The binder covers a mixed surface of a YokE-like PH domain-containing protein from an unclassified Butyrivibrio. Strands bearing lysine and arginine lie beside hydrophobic loops and a helical stretch rich in glycine and alanine. The target sequence shown may be just one domain of the protein.

Target sequence: MAKVGPELMNEMLNPLLQNGETYEAAAYAELTPKFPIMMYFGALGALLGGAPRPCFIGLTQSKINYVIFGGLKNDKIMGTGSINLNEITKVKISDKLFVKRAAIKVEKKKTVFSIRKKLKNIPDQERSLQIIIDRLSALSESLKKTA

Starting binder sequence: NNAEELLMMLYGIDFAKQQADLFKEAVEEAPEDDPEAKEFYIRAYDAFDGMYDDLVDDLEDFLA

Predicted complex (target, then binder):
């Protein structure tokens, strides 16, 4: 938490860029855990398993890249992923108390990011959130017209 | 099998809501001079609230 900042975010996200790409925004988020795992472990299992999965997300012209990180020092990459914006079939954005939550579907696969509204160690977090949410909201409106 | 899947979703929705409410109260009661405890409660609240939302979405898909 204290180590999570712009330098680490850039170090983890930049290798995912393809030639000519840049990040228009980058932010701290958490991946929403899938409930079947929760039911197997119950409330105790959720607390012990570290149910929230911290990640960095980066918006490019055509993709959302993300890096799941962890370890005692928050410096170990646990997984990466990429979502092509043109393959998204549904977007749902919810305004919550501490986050804005984006549920993104590519056909039947759903990825849910809870993007923190503010973080002390990432001064640009609020601006990055707004950029990402504006982009996803525009996509969501476009998808509704083709439904 | 459909009845079992439905019951599991409904049970999970109720459970996630109860936990989210618990941690929401913890955030509201957290003292401002212990920011690490408050941060923990925020993360716990967001996790269970997210599980609730995800399960509600799954239920809507199941019923469609």
């Amino acid at each position: 938490m204290a180590k999570v900042g712009p330098e680490l975010m850039n170090e983890m996200l930049n290798p995912l860029l393809q030639n000519g790409e840049t990040y228009e925004a980058a932010a701290y988020a958490e991946l929403t855990p899938k409930f079947p795992i929760m039911m197997y472990f119950g409330a105790l299992g959720a607390l012990l398993g570290g149910a929230p999965r911290p990640c960095f997300i980066g918006l490019t012209q055509s993709k959302i890249n993300y890096v799941i990180f962890g370890g005692l020092k928050n410096d170990k990459i646990m997984g990466t992923g990429s979502i092509n914006l043109n393959e998204i079939t549904k977007v749902k954005i919810s305004d919550k108390l501490f986050v804005k939550r984006a549920a993104i579907k590519v056909e039947k696969k759903k990825t849910v990011f809870s993007i923190r509204k503010k973080l002390k160690n990432i001064p640009d977090q609020e601006r990055s959130l707004q950029i990402i949410i504006d982009r996803l909201s525009a996509l969501s409106e476009s998808l509704k017209k083709t439904a | 099998n459909n009845a079992e899947e439905l019951l599991m979703m409904l049970y999970g929705i109720d459970f996630a809501k109860q936990q989210a409410d618990l941690f929401k109260e913890a955030v509201e009661e957290a003292p401002e001079d212990d920011p690490e405890a408050k941060e923990f409660y925020i993360r716990a609240y967001d996790a269970f609230d997210g599980m609730y939302d995800d399960l509600v979405d799954d239920l809507e898909d199941f019923l469609a």

All structures and binding effects described here are predicted by computation, not measured. The binder has 64 residues in two helices, with helix 2 making most of the contacts. Each design is built from, and compared with, the best one so far, called the baseline. Replacements are always in the binder, and target residues are marked as such.

M8D+F15W+E39D alters a methionine resting on target M39, a phenylalanine grazing target F35 and a glutamate paired with target R116. The design underperforms the starting baseline in silico. It cannot be placed reliably on the target, but a charge at a hydrophobic contact and a shortened salt-bridge partner are plausible costs.

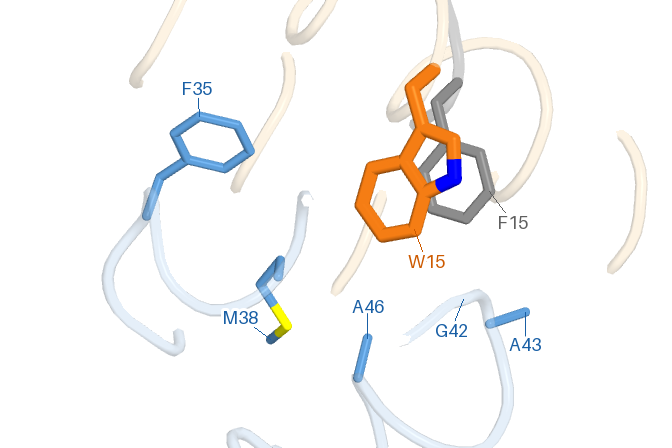
F15W is shown near target F35, M38 and G42, with the old side chain gray, the new one orange and target residues blue. These views use one predicted model apiece and draw its polar contacts as dashes; the text counts only contacts that most of the models share.

In V27L+L55I, the original valine on helix 1 touches target F98, and the leucine on helix 2 touches target F35. This pair also underperforms. Its position on the target is uncertain, so contacts cannot explain the cost of these conservative changes.

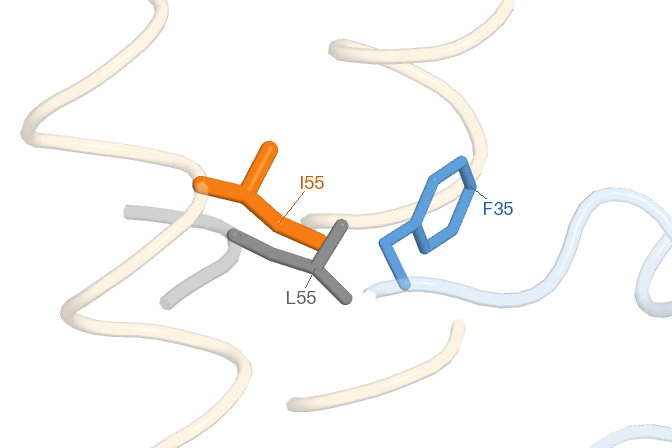
L55I is shown with target F35.

Y11F+I42R+D46K replaces residues that contact target M39, F98 and V99, respectively; D46 also forms a backbone hydrogen bond with target R101. The result falls far below the baseline in silico. No dependable pose emerges, and two added positive charges near target R101 and R116 may be repelled.

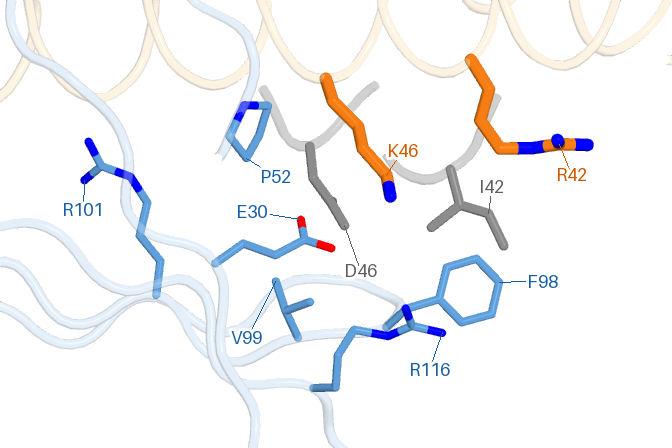
D46K and I42R are shown with target F98, V99, R101 and R116.

M8F+Y45E+D58P changes the contact with target M39, a tyrosine lying against target L97 and F98, and a salt bridge to target K110. It underperforms by a wide margin, leaving the binding mode unresolved. Glutamate probably suits the hydrophobic loop poorly, and proline may disrupt helix 2.

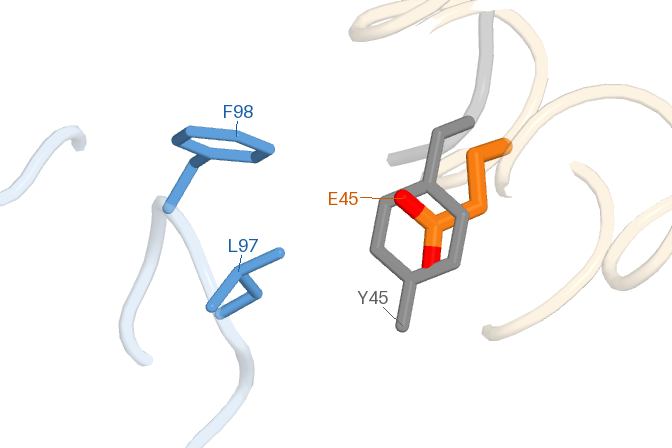
Y45E is shown beside target L97 and F98.

M8F+R43E combines the same change beside target M39 with charge reversal of an arginine paired with target E30. The computed loss is large. Although the placement is unreliable, swapping a salt bridge for two neighbouring acids offers a likely reason.

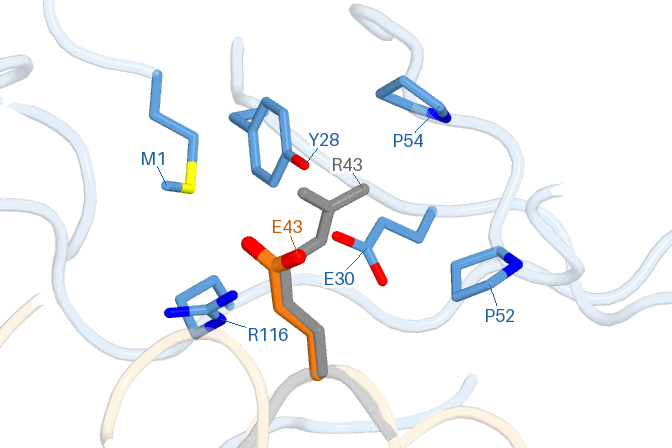
R43E is shown near target E30, P52 and R116, with the variant laid onto the earlier design's pose.

I42T+D46E+D49K acts on the residues touching target F98 and V99, and on an aspartate bridging target K96 and R101. This design strongly underperforms and finds no well-defined pose. Lysine at 49 would face two positive charges, while threonine offers target F98 less hydrophobic surface.

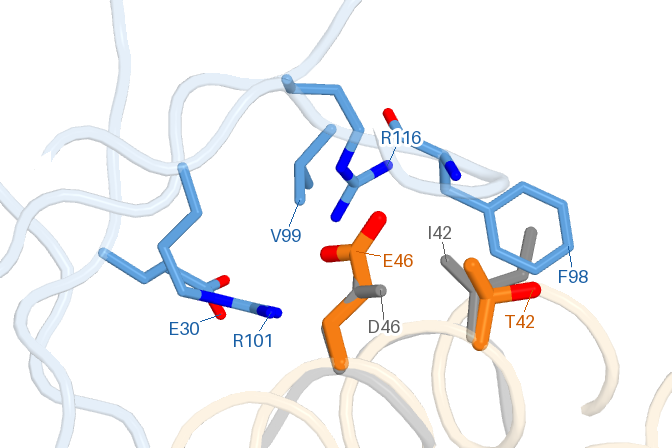
D46E and I42T are shown near target F98, V99 and R101, with the variant overlaid on the earlier design's pose.

In Y45H+A47I+D54F, the tyrosine meets target L97 and F98, the alanine meets target P52, and the aspartate pairs with target K110. The combination underperforms in silico. Its pose is doubtful, though phenylalanine cannot keep the salt bridge and isoleucine may crowd position 47.

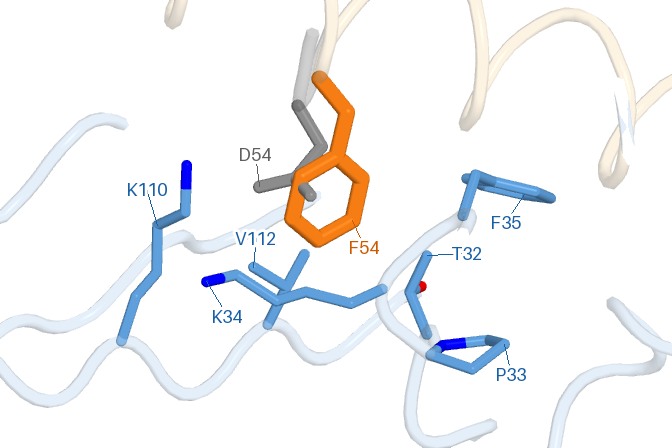
D54F is shown with target K34, F35 and K110.

V27I+A47S modestly changes the side chains against target F98 and P52. The baseline again outperforms the variant. Without a trustworthy model of the complex, the cause remains open.

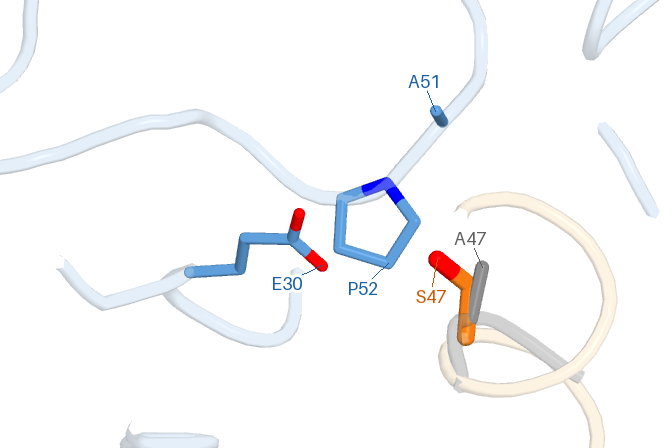
A47S is shown with target E30, A51 and P52.

D46I+G50A replaces the aspartate beside target V99 and a glycine that only brushes target T32 and R101. The design outperforms the baseline by a large margin in silico, and both replacements are carried forward. I46 contacts target F98, V99 and R116 and keeps the backbone hydrogen bond to target R101, while A50 settles against target T32 and R101. The pose shifts, bringing binder M8 onto target I37 and taking binder V27 off target F98. Isoleucine probably fills a hydrophobic niche, and alanine may both add contact and steady the helix, but their contributions are not separated.

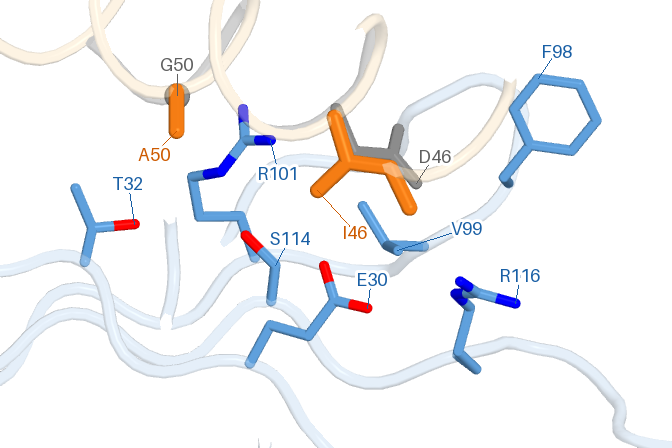
D46I and G50A are shown with target T32, F98, V99, R101 and R116.

A44K+A47G+A50H changes three alanines, which lie lightly against target L47, on target P52, and on target T32 and R101, respectively. It underperforms the new baseline. K44 hydrogen-bonds to the target backbone, and H50 reaches target L31, V112 and S114, but G47 retains only glancing contacts. Glycine may cost more in packing and helix stability than the added contacts repay.

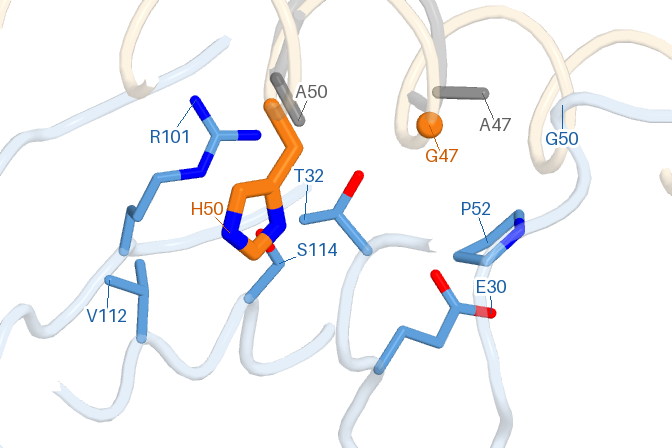
A50H and A47G are shown with target T32, P52, R101 and S114.

D49Y+M51L replaces the aspartate between target K96 and R101 and a methionine now touching target Y40. Computed performance drops sharply. Y49 merely leans on target K96, and L51 contacts target F35 and M38. Losing both salt bridges at 49 is the likelier cost, even though binder D54 and D57 now pair with target R101.

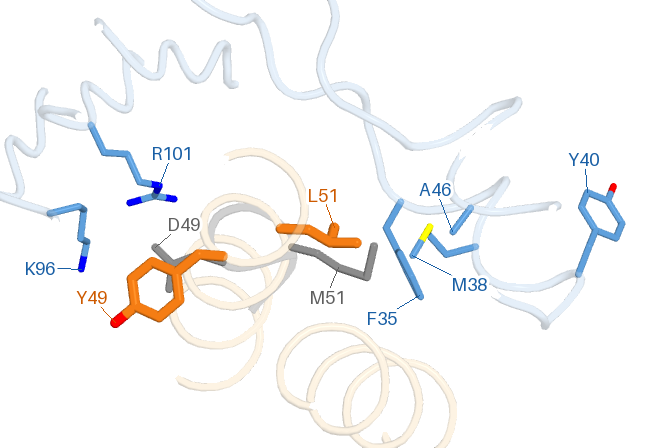
M51L and D49Y are shown with target F35, M38, K96 and R101.

A47M+A50L+D54E enlarges the alanines against target P52 and T32, and lengthens an aspartate paired with target K34 and K110. This variant underperforms in silico. M47 adds target L47, L50 keeps the same partners, and E54 touches target F35 while retaining only the bridge to target K110. Extra bulk may fit poorly here, although the contacts do not settle the matter.

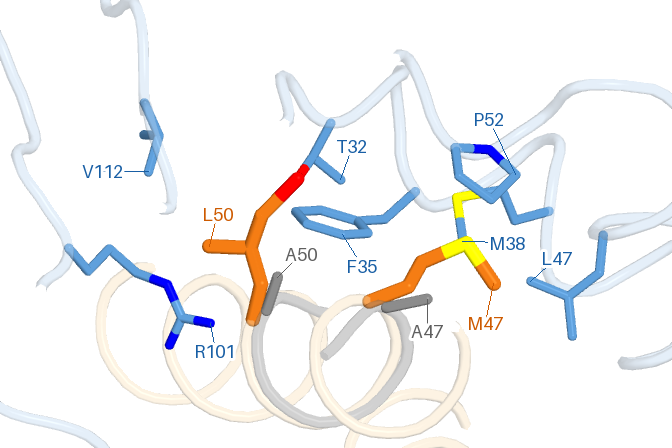
A50L and A47M are shown with target T32, L47, P52 and R101.

In I46T+L55I+D57N, the isoleucine contacts target F98, V99 and R116, the leucine skims target I37, and the aspartate bridges target K92 and K110. The design underperforms the baseline. I55 reaches target Y40, but T46 loses target F98 and R116, and N57 forms neither salt bridge. The losses at 46 and 57 probably account for the decline.

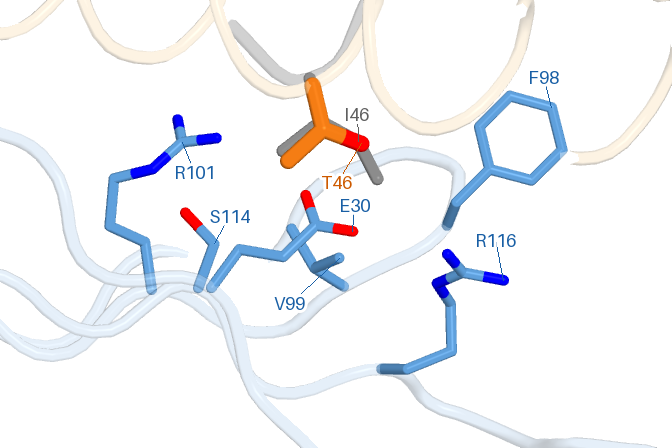
I46T is shown with target F98, V99 and R116.

A44K+Y45H+Y52K changes the alanine near target L47, the tyrosine on target L97 and F98, and a tyrosine with no lasting target contact. It outperforms the baseline in silico and takes its place. K44 hydrogen-bonds to the backbone of target G49, H45 retains target F98, and binder V27 regains that same ring. The hydrogen bond may help, whereas K52 sits near the like charge of target K96 and offers no evident benefit. A44K and Y45H each appeared in a losing design, so their value may depend on the accompanying residues.

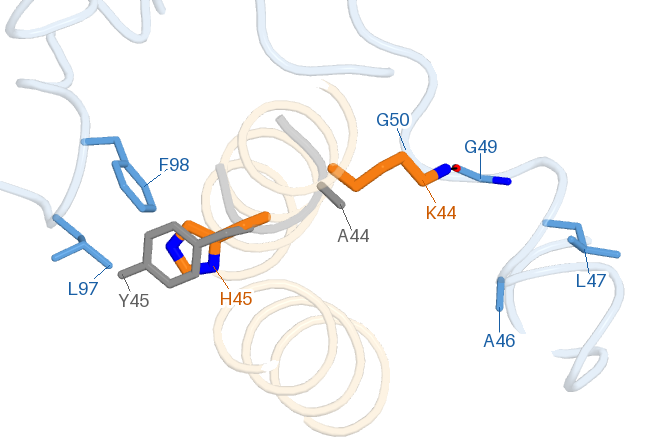
Y45H and A44K are shown with target G49, L97 and F98.

F15T+E39A+R43Y replaces a phenylalanine against target G45 and A46, the glutamate paired with target R116, and an arginine contacting target M1, E30 and P52. The design underperforms heavily and can no longer be positioned with confidence. Removing an aromatic contact and two charged side chains together probably leaves too little to anchor it.

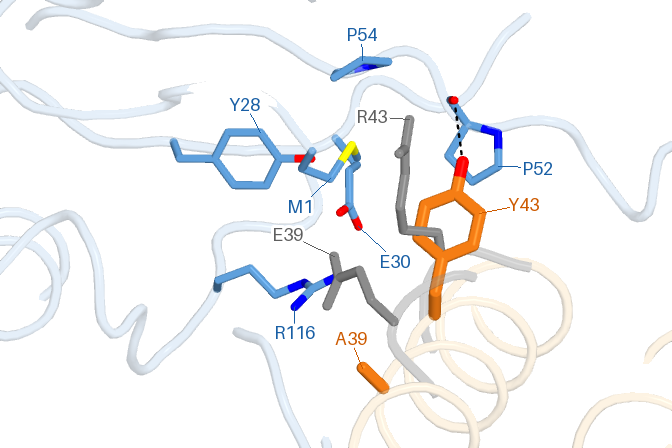
R43Y and E39A are shown with target E30, P52 and R116.

A47G+A50D+D54Q alters alanines touching target P33 and G50 (position 47) and target T32 (position 50), along with the salt bridge to target K110. In silico, it underperforms. D50 pairs with target R101, but binder D49 loses that partner; Q54 trades its bridge for a hydrogen bond to the backbone of target T32; and G47 makes little contact. The new polar interactions seem not to cover these losses.

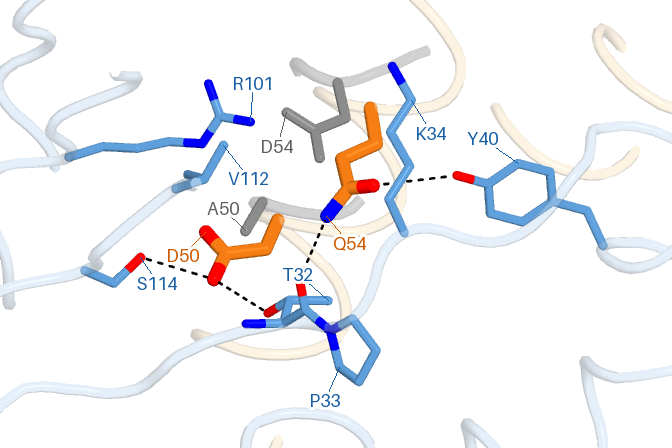
A50D and D54Q are shown with target T32, K34 and R101.

R43N+D53V replaces the arginine beside target M1, E30 and P52 and an aspartate bridging target K96 and R101. The baseline outperforms it by far. N43 keeps target P52 and hydrogen-bonds to target R116, while V53 simply rests against target R101. Other binder aspartates gain salt bridges, but apparently cannot make up for the lost bridges at 53 and the shorter reach at 43.

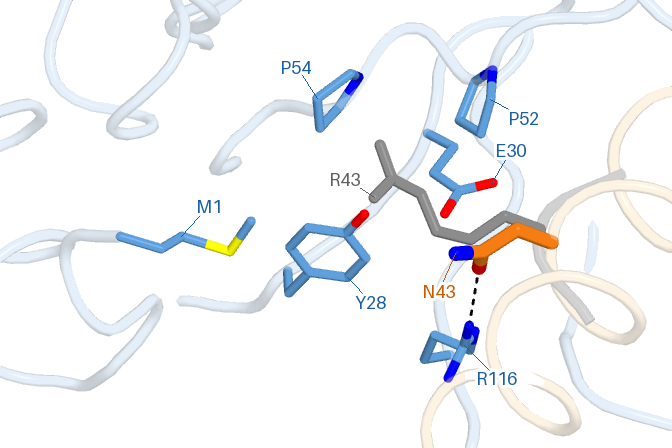
R43N is shown with target M1, E30, P52 and R116.

E25K+D54E+L55I changes the aspartate paired with target K110 and two residues, E25 and L55, that lack persistent target contacts. The design outperforms the baseline in silico and is retained. K25 stays clear of the target, E54 keeps the salt bridge, and I55 meets target Y40. Binder M9 also gains target Y40, and binder E5 gains target I37. Closer packing around this loop may explain the gain, but D54E and L55I both occurred in losing designs, and neither is tested alone.

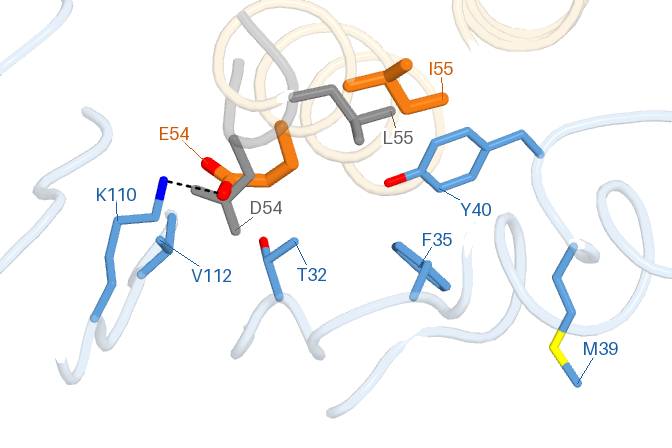
D54E and L55I are shown with target F35, Y40 and K110.

This last design is the best overall, carrying E25K+A44K+Y45H+D46I+G50A+Y52K+D54E+L55I. It far outperforms the starting binder in silico, and its interface is predicted with confidence.

Final binder sequence: NNAEELLMMLYGIDFAKQQADLFKKAVEEAPEDDPEAKEFYIRKHIAFDAMKDEIVDDLEDFLA

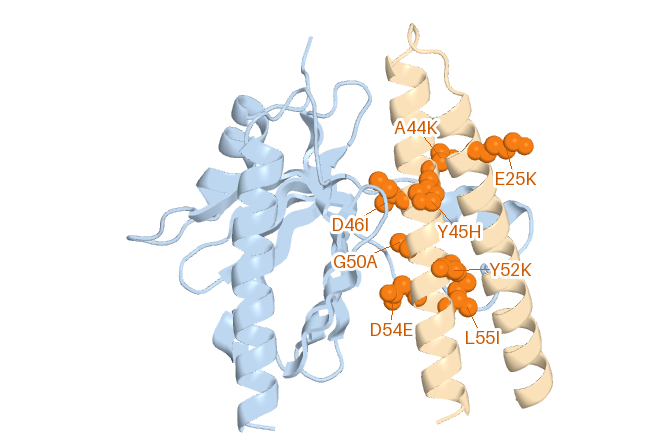
The final complex is shown with the target pale blue, the binder pale orange and side chains that differ from the start as orange spheres.

The predictions favor a binder that matches the target's hydrophobic loops while offering acids to its basic strands. Isoleucine at 46, supported by binder V27, I42 and H45, covers the region around target F98. Binder M8, M9, Y11, M51 and I55 cover the loop from target F35 to F41, while binder F15 and F48 lie against the target's small helical residues. Alanine is favored at 47 and 50, arginine at 43, and lysine at 44, where it reaches the target backbone. Acids suit position 39 opposite target R116, positions 49 and 53 opposite target K96 and R101, and positions 54 and 57 opposite target K110.

Because every design combines replacements, these single-position preferences remain inferences. The predictions disfavor removing those acids, replacing R43, putting charged or polar side chains at 42 or 46, and moving away from alanine at 47 or 50.